Editing a minibinder against the twitching motility protein PilT

The target is PilT from Myxococcia, possibly a single domain of it: MRLLLDTHAALWAVSEPDALSVSAREAIVGAEEIRLSVVSPWELVIKSALGKLVLHRTVEDIWRELEREFAAQTLAVTLAHVLEVGRLAPHHGDPFDRLLIAQARVEGLTMVTRDRVFADYGVVVVRA

The starting binder has 87 residues: DEEEEELEELLSAVSFRDQRRAYREVRKTNPGVSVAEFEKEFNKGVAKFASELFPKLRKRSRRGYRLSDKQREKLVRYINSQIKKQQ

Predicted starting complex, target first:
């Protein structure tokens, strides 16, 4: 199974691994590949700057730890990812989530997320 | 119940990096092992060697405890032996 962690699942994996479900932890342990997305640190920077999220460490420090923890390179956004956003049904308005969903569809990745709406877009989901 | 909470703290103390490494090593010897099977024996091994593995791990588990190569190898050997008993 090749995984893409959503923003919150990525944060929990390094700061609060007890918050992850048994299924999510098993998926992470057993995954052939774990991917992170550049969309997630972008979301963190924006939401922290707006006062909507409190972080105890810099986004850069968090993200470098995640890359080490999972031996992962962060997935960049491509034109294919951006164009795929336009093919998503309008179930949901969060632009960060929509781009993560698009990346998961294009790259054939299983999402680790607590948000059930991701399954509405035909992405295989492991609940975080 | 104190034993279950203590075990949960010990299990969450080991980083995902080390858990993934151990699982991959166990799979080399036991290619049919499921993640659930691995997790079961991993948890038993962590509990069995807790004082040796986590001499400094009292109530401090923030980002997962990093196992040394020797600690991981010992845990992998234990897990492999337990899985072979079940075959």
């Amino acid at each position: 199974m090749r995984l893409l962690l959503d923003t919150h699942a990525a944060l929990w994996a390094v700061s609060e691994p007890d918050a992850l479900s048994v299924s999510a932890r098993e998926a992470i342990v057993g995954a052939e590949e774990i991917r992170l997305s550049v969309v997630s640190p972008w979301e963190l920077v924006i939401k922290s700057a707006l006062g909507k999220l409190v972080l105890h460490r810099t986004v850069e420090d968090i993200w470098r730890e995640l890359e080490r923890e999972f031996a992962a390179q962060t997935l960049a956004v491509t034109l294919a990812h951006v164009l795929e956003v336009g093919r998503l049904a309008p179930h949901h308005g969060d632009p960060f989530d929509r781009l993560l969903i698009a990346q998961a569809r294009v790259e054939g990745l299983t999402m680790v997320t607590r948000d059930r709406v991701f399954a509405d877009y035909g992405v295989v989901v492991v609940r975080a | 119940d104190e034993e279950e909470e203590e075990l949960e703290e010990l299990l969450s103390a080991v980083s995902f990096r080390d858990q993934r490494r151990a699982y991959r090593e166990v799979r080399k010897t036991n290619p049919g092992v499921s993640v659930a099977e691995f997790e079961k024996e991993f948890n038993k091994g962590v509990a069995k060697f807790a004082s040796e593995l986590f001499p400094k791990l009292r109530k401090r588990s923030r980002r997962g405890y990093r196992l040394s190569d020797k600690q991981r190898e010992k845990l992998v050997r234990y897990i492999n032996s337990q899985i072979k008993k079940q075959q």

The site is mostly helical. The target's Ala13, Pro17, Leu20, Ile28, Val29 and Phe70 form a nonpolar patch, bordered by its charged Asp18, Arg25 and Glu69. The starting binder meets it mainly through its second helix, which carries Phe16, Arg17, Gln19, Arg20, Tyr23 and Arg24.

Every structure and outcome here is a computed prediction, untested by experiment. Each mutant is made from the best design so far and compared with it, and edits always name binder positions.

Q: Would R17Q with R24A disrupt binding to the target?

A: No, predicted binding looks undisturbed. Gln17 keeps the old arginine's contact with the target's Glu69 and adds a hydrogen bond to the backbone of target Arg68. Ala24 gives up a hydrogen bond to the backbone of target Glu32. Gain and loss may cancel, and the starting design stays.

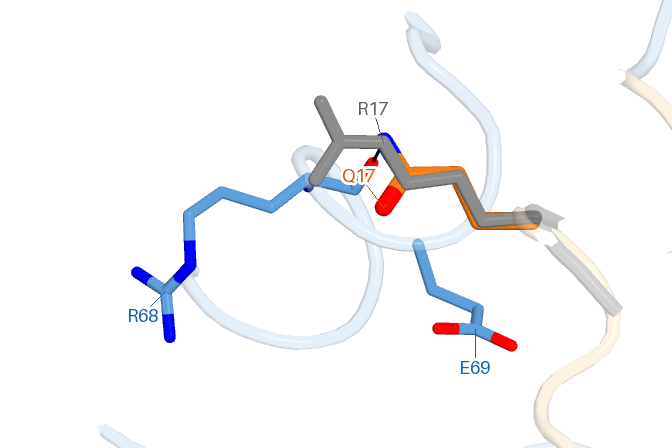
R17Q beside the target's Arg68 and Glu69, with the old side chain gray, the new one orange and target residues blue. Only one of the repeated predictions is pictured each time, with dashes for its possible hydrogen bonds; some don't hold up in repeat predictions, and the text doesn't count them.

Q: Is R17M with R24Y harmful or helpful to the complex?

A: Harmful, in the prediction. Met17 reaches beyond the target's Glu69 to its Ala13 and Phe70, while Tyr24 trades the bond to target Glu32 for contact with target Ala71. The binder shifts, and its Phe16 loses a backbone hydrogen bond to target Glu69. The new contacts apparently do not repay the lost bonds.

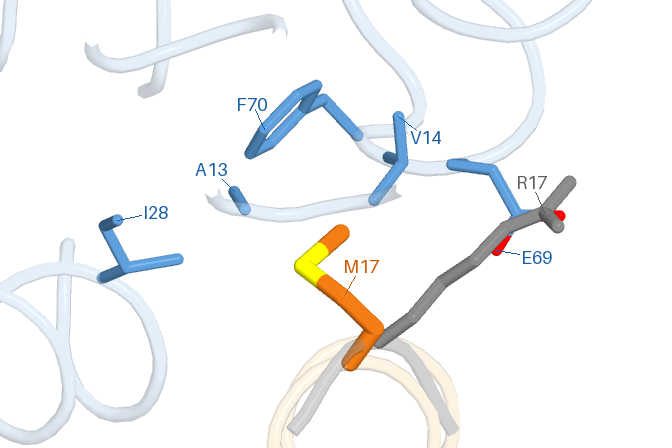
R17M near the target's Ala13, Glu69 and Phe70, with the old binder laid onto the new pose.

Q: Does the V35G mutant bind more tightly than the best design so far?

A: Yes, it is predicted to bind more tightly. Val35, in the binder's third helix, rests against the target's Glu26 and Val29, whereas glycine makes no lasting contact. Elsewhere, binder Glu8 now meets target Val22, and binder Arg17 gains a backbone hydrogen bond to target Glu69. Removing the side chain may let the binder settle better. V35G is carried forward.

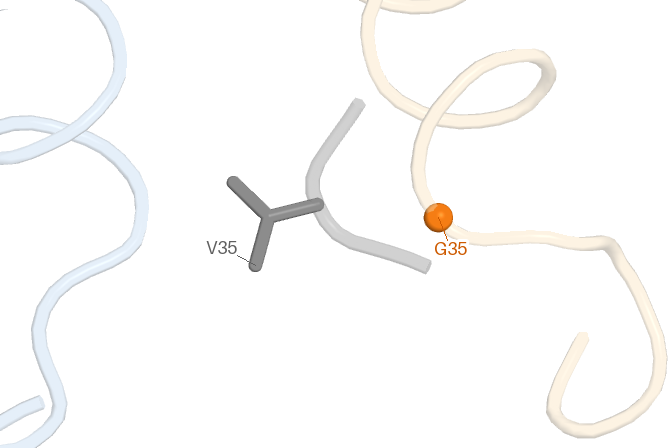
V35G, with the old binder laid onto the new pose and no target residue near enough to draw.

Q: Say we put A13I and R17Q into the binder. Gain, loss, or no real change?

A: No real change in predicted binding. Position 13, in the binder's first helix, has no steady contact before or after. Gln17 exchanges contacts with target Glu69 for a hydrogen bond to the backbone of target Arg68, perhaps a fair trade, though binder Arg24 also loses its bond to target Glu32. Neither edit is kept.

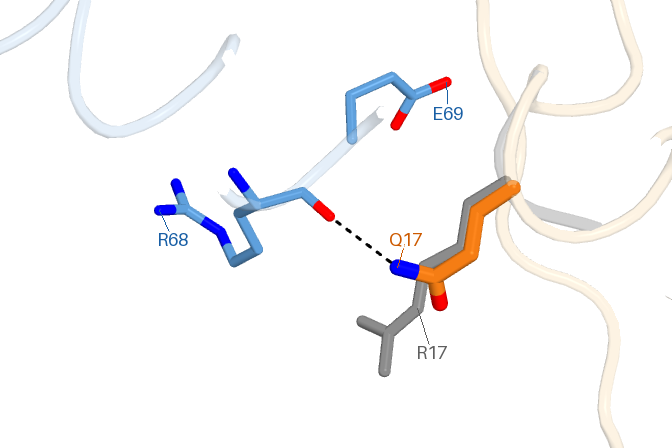
R17Q with the target's Arg68 and Glu69.

Q: What is your verdict on S12A with F16M: a help, a hindrance, or neither?

A: A hindrance to predicted binding. Ala12 leaves the target's Pro17 and Asp18 and only grazes its Arg25. Met16 keeps most of the phenylalanine's neighbours but loses both the contact and the backbone hydrogen bond with target Glu69. A flexible chain may fill this patch less well than a ring, although either edit could be responsible.

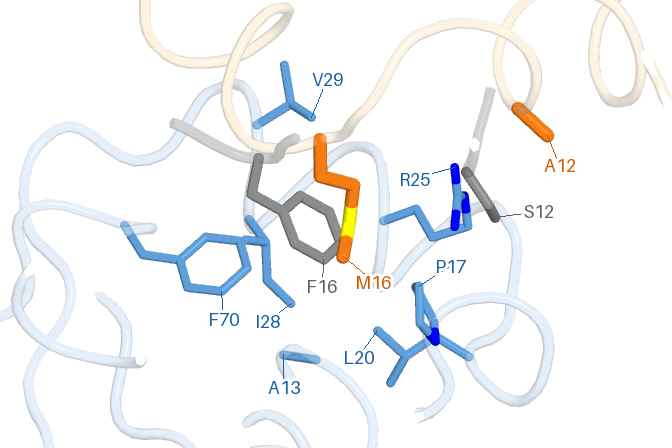
F16M and S12A among the target's Ala13, Pro17, Leu20, Arg25, Ile28, Val29 and Phe70.

Q: Would L11T with R63K disrupt binding?

A: No, modelled binding is about the same. Thr11, in the first helix, drops the leucine's contact with target Arg25, which gains a salt bridge to binder Glu8. In a binder loop, Lys63 preserves the salt bridge to target Glu65, though it lies near the positive target Arg57. Conserving the charge probably limits the disturbance. The edits are not kept.

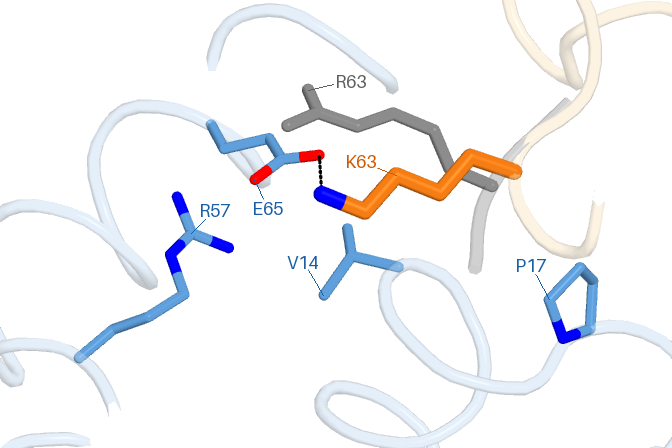
R63K near the target's Arg57 and Glu65.

Q: Does the S12K mutant bind more tightly than the best design so far?

A: No; predicted binding is far weaker. Lys12 retains the serine's contacts with the target's Pro17 and Asp18, forms a salt bridge with that aspartate and touches target Arg25. Binder Phe16 loses target Pro17. These contacts hardly explain so large a loss, but a long positive side chain may sit poorly beside the target's arginine.

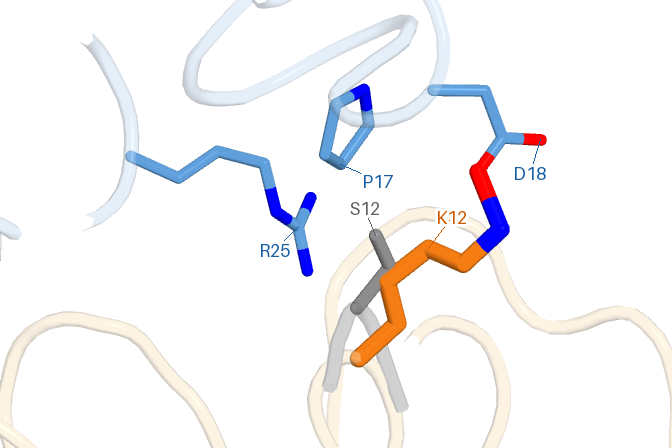
S12K beside the target's Pro17, Asp18 and Arg25.

Q: Say we introduce S12R and S15L. Gain, loss, or no real change?

A: A large predicted loss. Arg12 leaves the target's Pro17 and Asp18 and sits by the like-charged target Arg25. Leu15, in a binder loop, loses the serine's faint touch on target Glu69. The binder shifts, separating its Phe16 from that glutamate too. The edits are not isolated, but a long positive residue at position 12 again looks unwelcome.

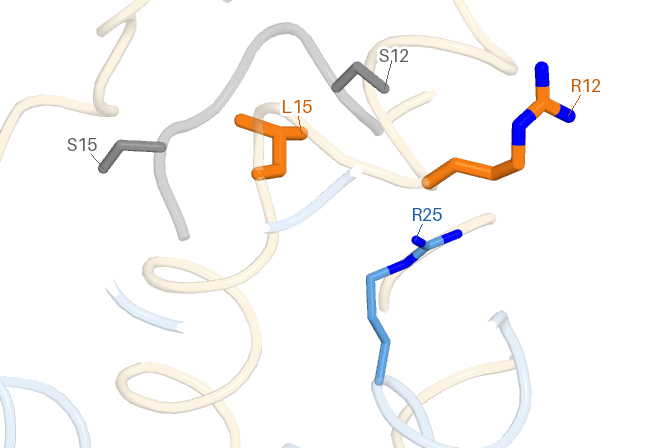
S12R and S15L with the target's Arg25, the old binder laid onto the new pose.

Q: Is F16Y with R17M harmful or helpful?

A: Very harmful, as modelled. Tyr16 hydrogen bonds to the backbone of target Ala13 but loses the target's Leu20, Arg25, Glu69 and Phe70. Met17 touches the target's Glu69 and Phe70 without the earlier backbone bond, and the binder moves. The hydroxyl may displace the ring, yet both mutants containing Met17 shift, so tyrosine cannot take the blame alone.

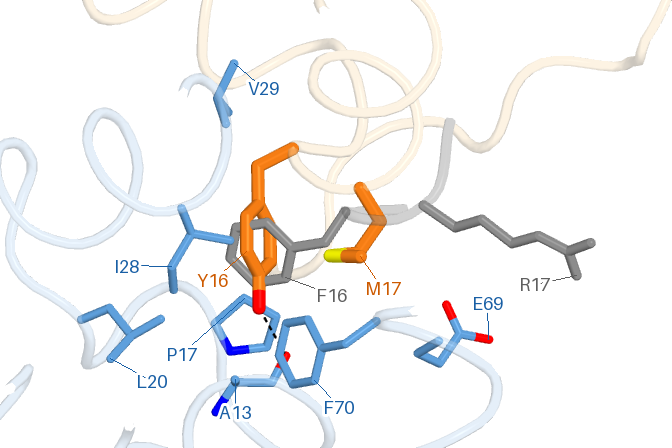
F16Y and R17M with the target's Ala13, Pro17, Ile28, Val29, Glu69 and Phe70.

Q: How would you judge R62L with R63D: a help, a hindrance, or neither?

A: A great hindrance to predicted binding. Binder loop position 62 merely brushes the target, at Ser15 before and Pro17 after. Asp63 replaces a salt bridge to target Glu65 with a negative charge beside it, making repulsion a likely cause.

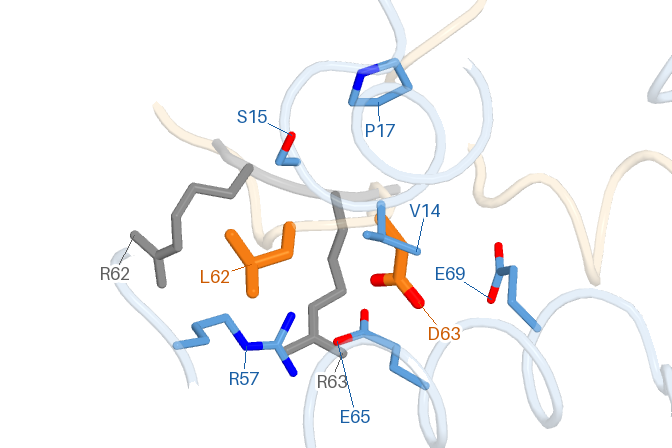
R63D and R62L near the target's Ser15, Pro17, Arg57 and Glu65.

Q: Would E8D with R62L disrupt binding?

A: No, computed binding holds about level. In the first helix, Asp8 swaps contact with target Val22 for a salt bridge to target Arg25, while Leu62 has no lasting contact. Neither edit is kept, but the tolerance of R62L here points to R63D as the trouble in the previous mutant.

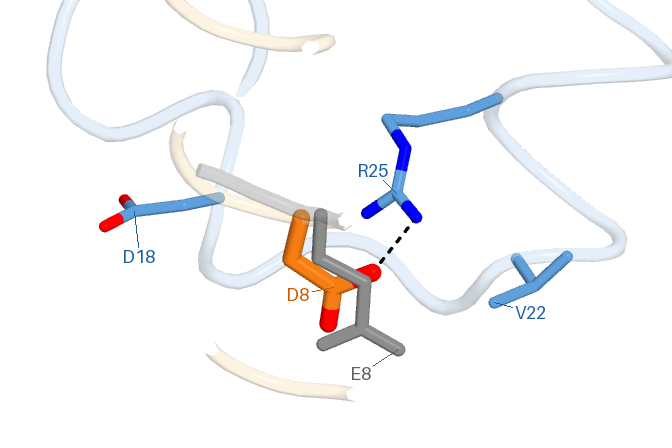
E8D near the target's Asp18, Val22 and Arg25.

Q: Does the mutant with Q19W and R63H bind more tightly than the best design so far?

A: No; it is predicted to bind far more weakly. Beforehand, binder Gln19 lies against target Val29 and binder Arg63 pairs with target Glu65. The mutant cannot be placed reliably on the target, so no new contacts explain the result.

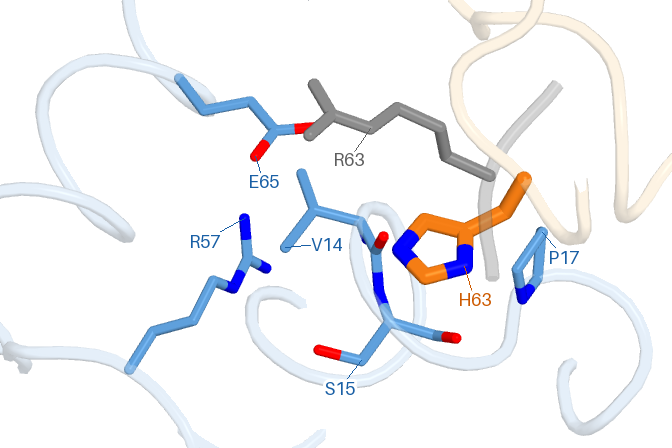
R63H near the target's Arg57 and Glu65, with the mutant laid onto the earlier design's pose.

Q: Suppose we make R17Y and Q19N. Gain, loss, or no real change?

A: A large loss is predicted. The edits replace second-helix residues that touch the target's Glu69 and Val29, respectively. Where this mutant sits is uncertain, so contacts cannot say why. Both mutants that replace binder Gln19 fare badly, though neither changes it alone.

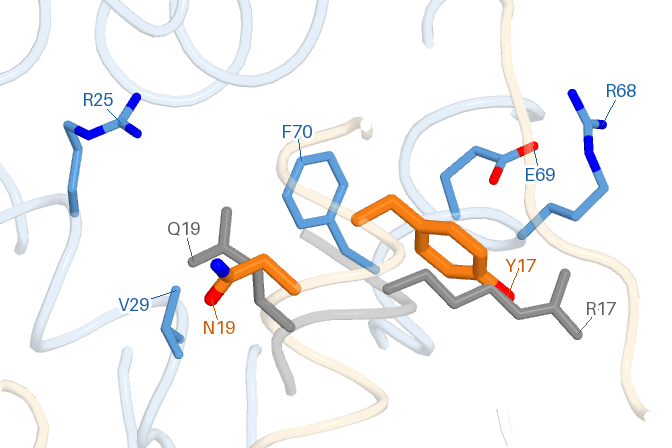
R17Y and Q19N with the target's Arg25, Val29, Arg68, Glu69 and Phe70.

Q: Your verdict on R17K with R20E: a help, a hindrance, or neither?

A: A severe hindrance, by prediction, with no dependable arrangement of the complex. Lys17 conserves the charge that lay by target Glu69. Binder Arg20, however, hydrogen bonds to the backbone of the target's Ile28 and Ala31. Glutamate cannot donate such bonds to carbonyl oxygens, making it the likelier culprit.

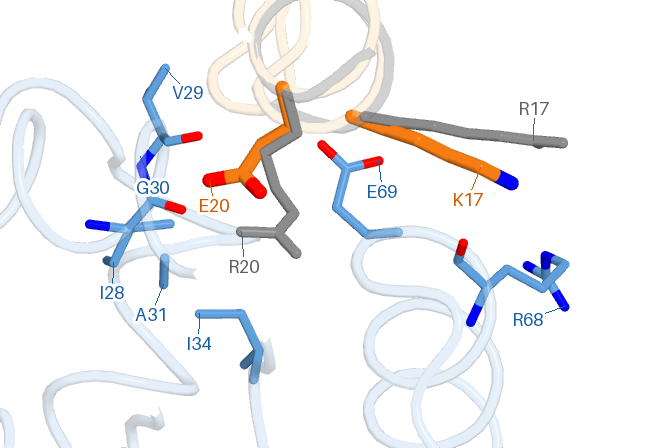
R20E and R17K near the target's Ile28, Ala31 and Glu69, with the mutant laid onto the earlier design's pose.

Q: Would E8V with R17N disrupt binding?

A: No, it enhances predicted binding. Val8 lies against the target's Asp18 and Arg25 instead of its Val22. Asn17 stays against target Glu69 and hydrogen bonds to its backbone, while binder Ser12 gains a bond to the backbone of target Asp18. Compact, uncharged side chains may fit these borders better, though the credit cannot be divided. Both edits are carried forward.

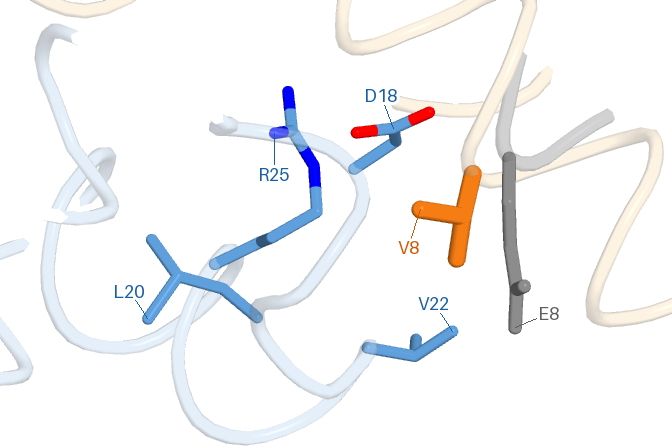
E8V with the target's Asp18, Leu20, Val22 and Arg25.

Q: Is A13I with F16W harmful or helpful?

A: Helpful, in the prediction. Trp16 keeps all the phenylalanine's partners, regains target Pro17 and hydrogen bonds to the backbone of target Ala13, although binder Asn17 loses its bond to the backbone of target Glu69. Binder Ile13, like the alanine, makes no steady contact. Tryptophan's larger ring and its NH donor probably explain the gain, but no mutant isolates that edit. Both are carried forward.

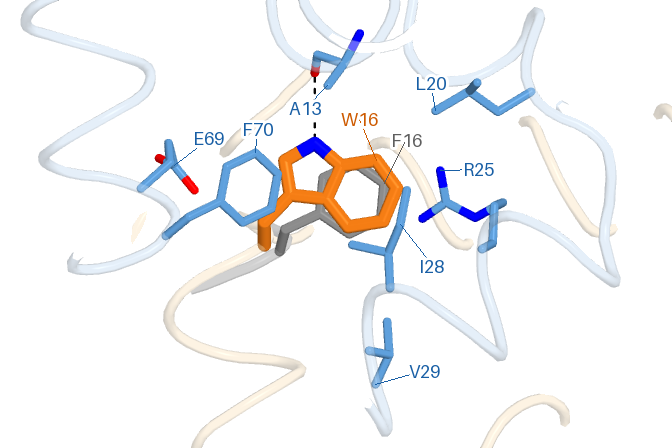
F16W among the target's Ala13, Leu20, Arg25, Ile28, Val29, Glu69 and Phe70.

Q: Does the mutant with S15P and R20K bind more tightly than the best design so far?

A: No; modelled binding is much weaker. Lys20 bonds to the target backbone at Ile28 and Val29 instead of Ile28 and Ala31, and loses the target's Ile34 and Phe70. Pro15 has no lasting contact, and binder Arg24 releases target Glu32. Lysine may be a poor substitute for arginine's broad tip, or proline may strain the loop.

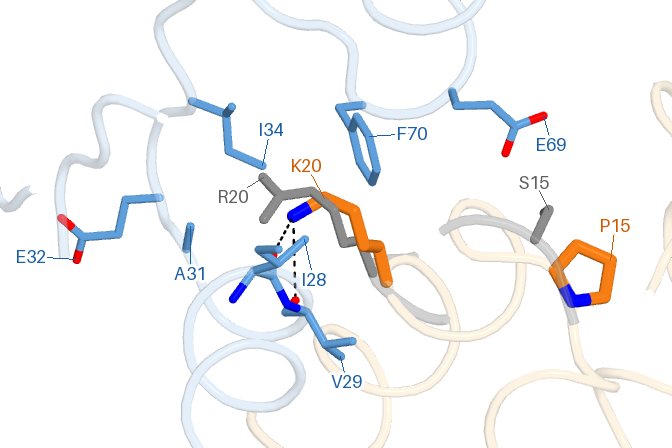
R20K and S15P with the target's Ile28, Val29, Ala31, Ile34 and Phe70.

Q: Say we build in G35V and Y65P. Gain, loss, or no real change?

A: A large loss in predicted binding. Val35 again touches the target's Glu26 and Val29, while the binder's first helix loses contacts with the target's Asp18, Val22 and Arg25. Binder loop position 65 has no steady contact either way. This fits the idea that valine props the binder away from a better fit, although proline could also distort the loop.

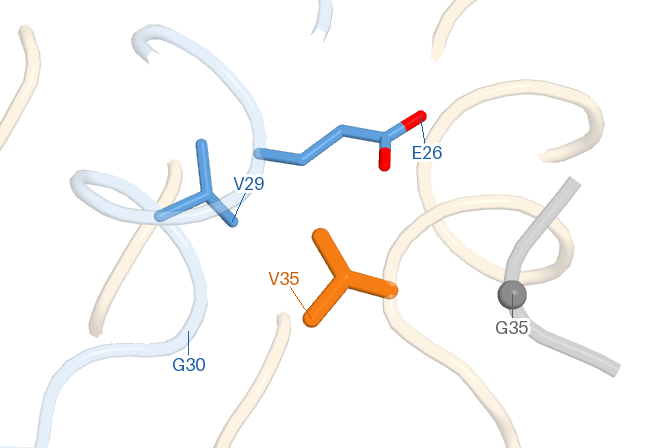
G35V by the target's Glu26, Val29 and Gly30, with the old binder laid onto the new pose.

The best design overall carries E8V, A13I, F16W, R17N and V35G. It is predicted to bind far better than the start, with a confidently modelled interface: DEEEEELVELLSIVSWNDQRRAYREVRKTNPGVSGAEFEKEFNKGVAKFASELFPKLRKRSRRGYRLSDKQREKLVRYINSQIKKQQ

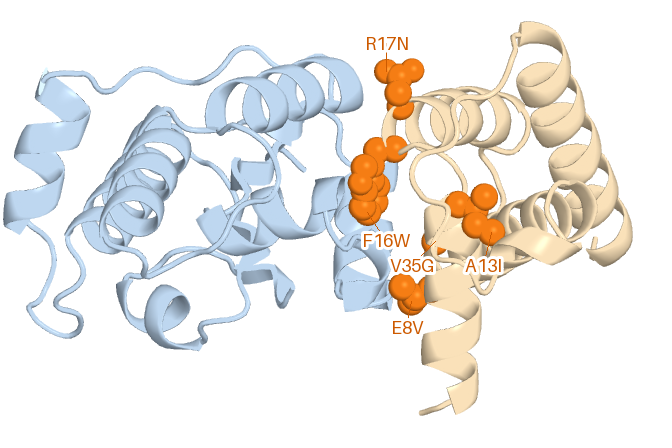
The final complex, with the target pale blue, the binder pale orange and the side chains that differ from the start as orange spheres.

So what does PilT want from a binder? The predictions favor a large aromatic residue at binder position 16, with tryptophan covering the nonpolar patch and bonding to the backbone of target Ala13. They favor arginine at 20, reaching the target backbone at Ile28 and Ala31, with binder Gln19 and Tyr23 against target Val29. Around this core, they favor serine at binder position 12, valine at 8 together with asparagine at 17, a positive residue at 63, and glycine over valine at 35.

They argue against long positive side chains at binder position 12. Less certainly, since these edits come in pairs, they also argue against methionine or tyrosine at 16 or 17, replacing Gln19 or Arg20, a negative charge at 63, and proline at 15 or 65.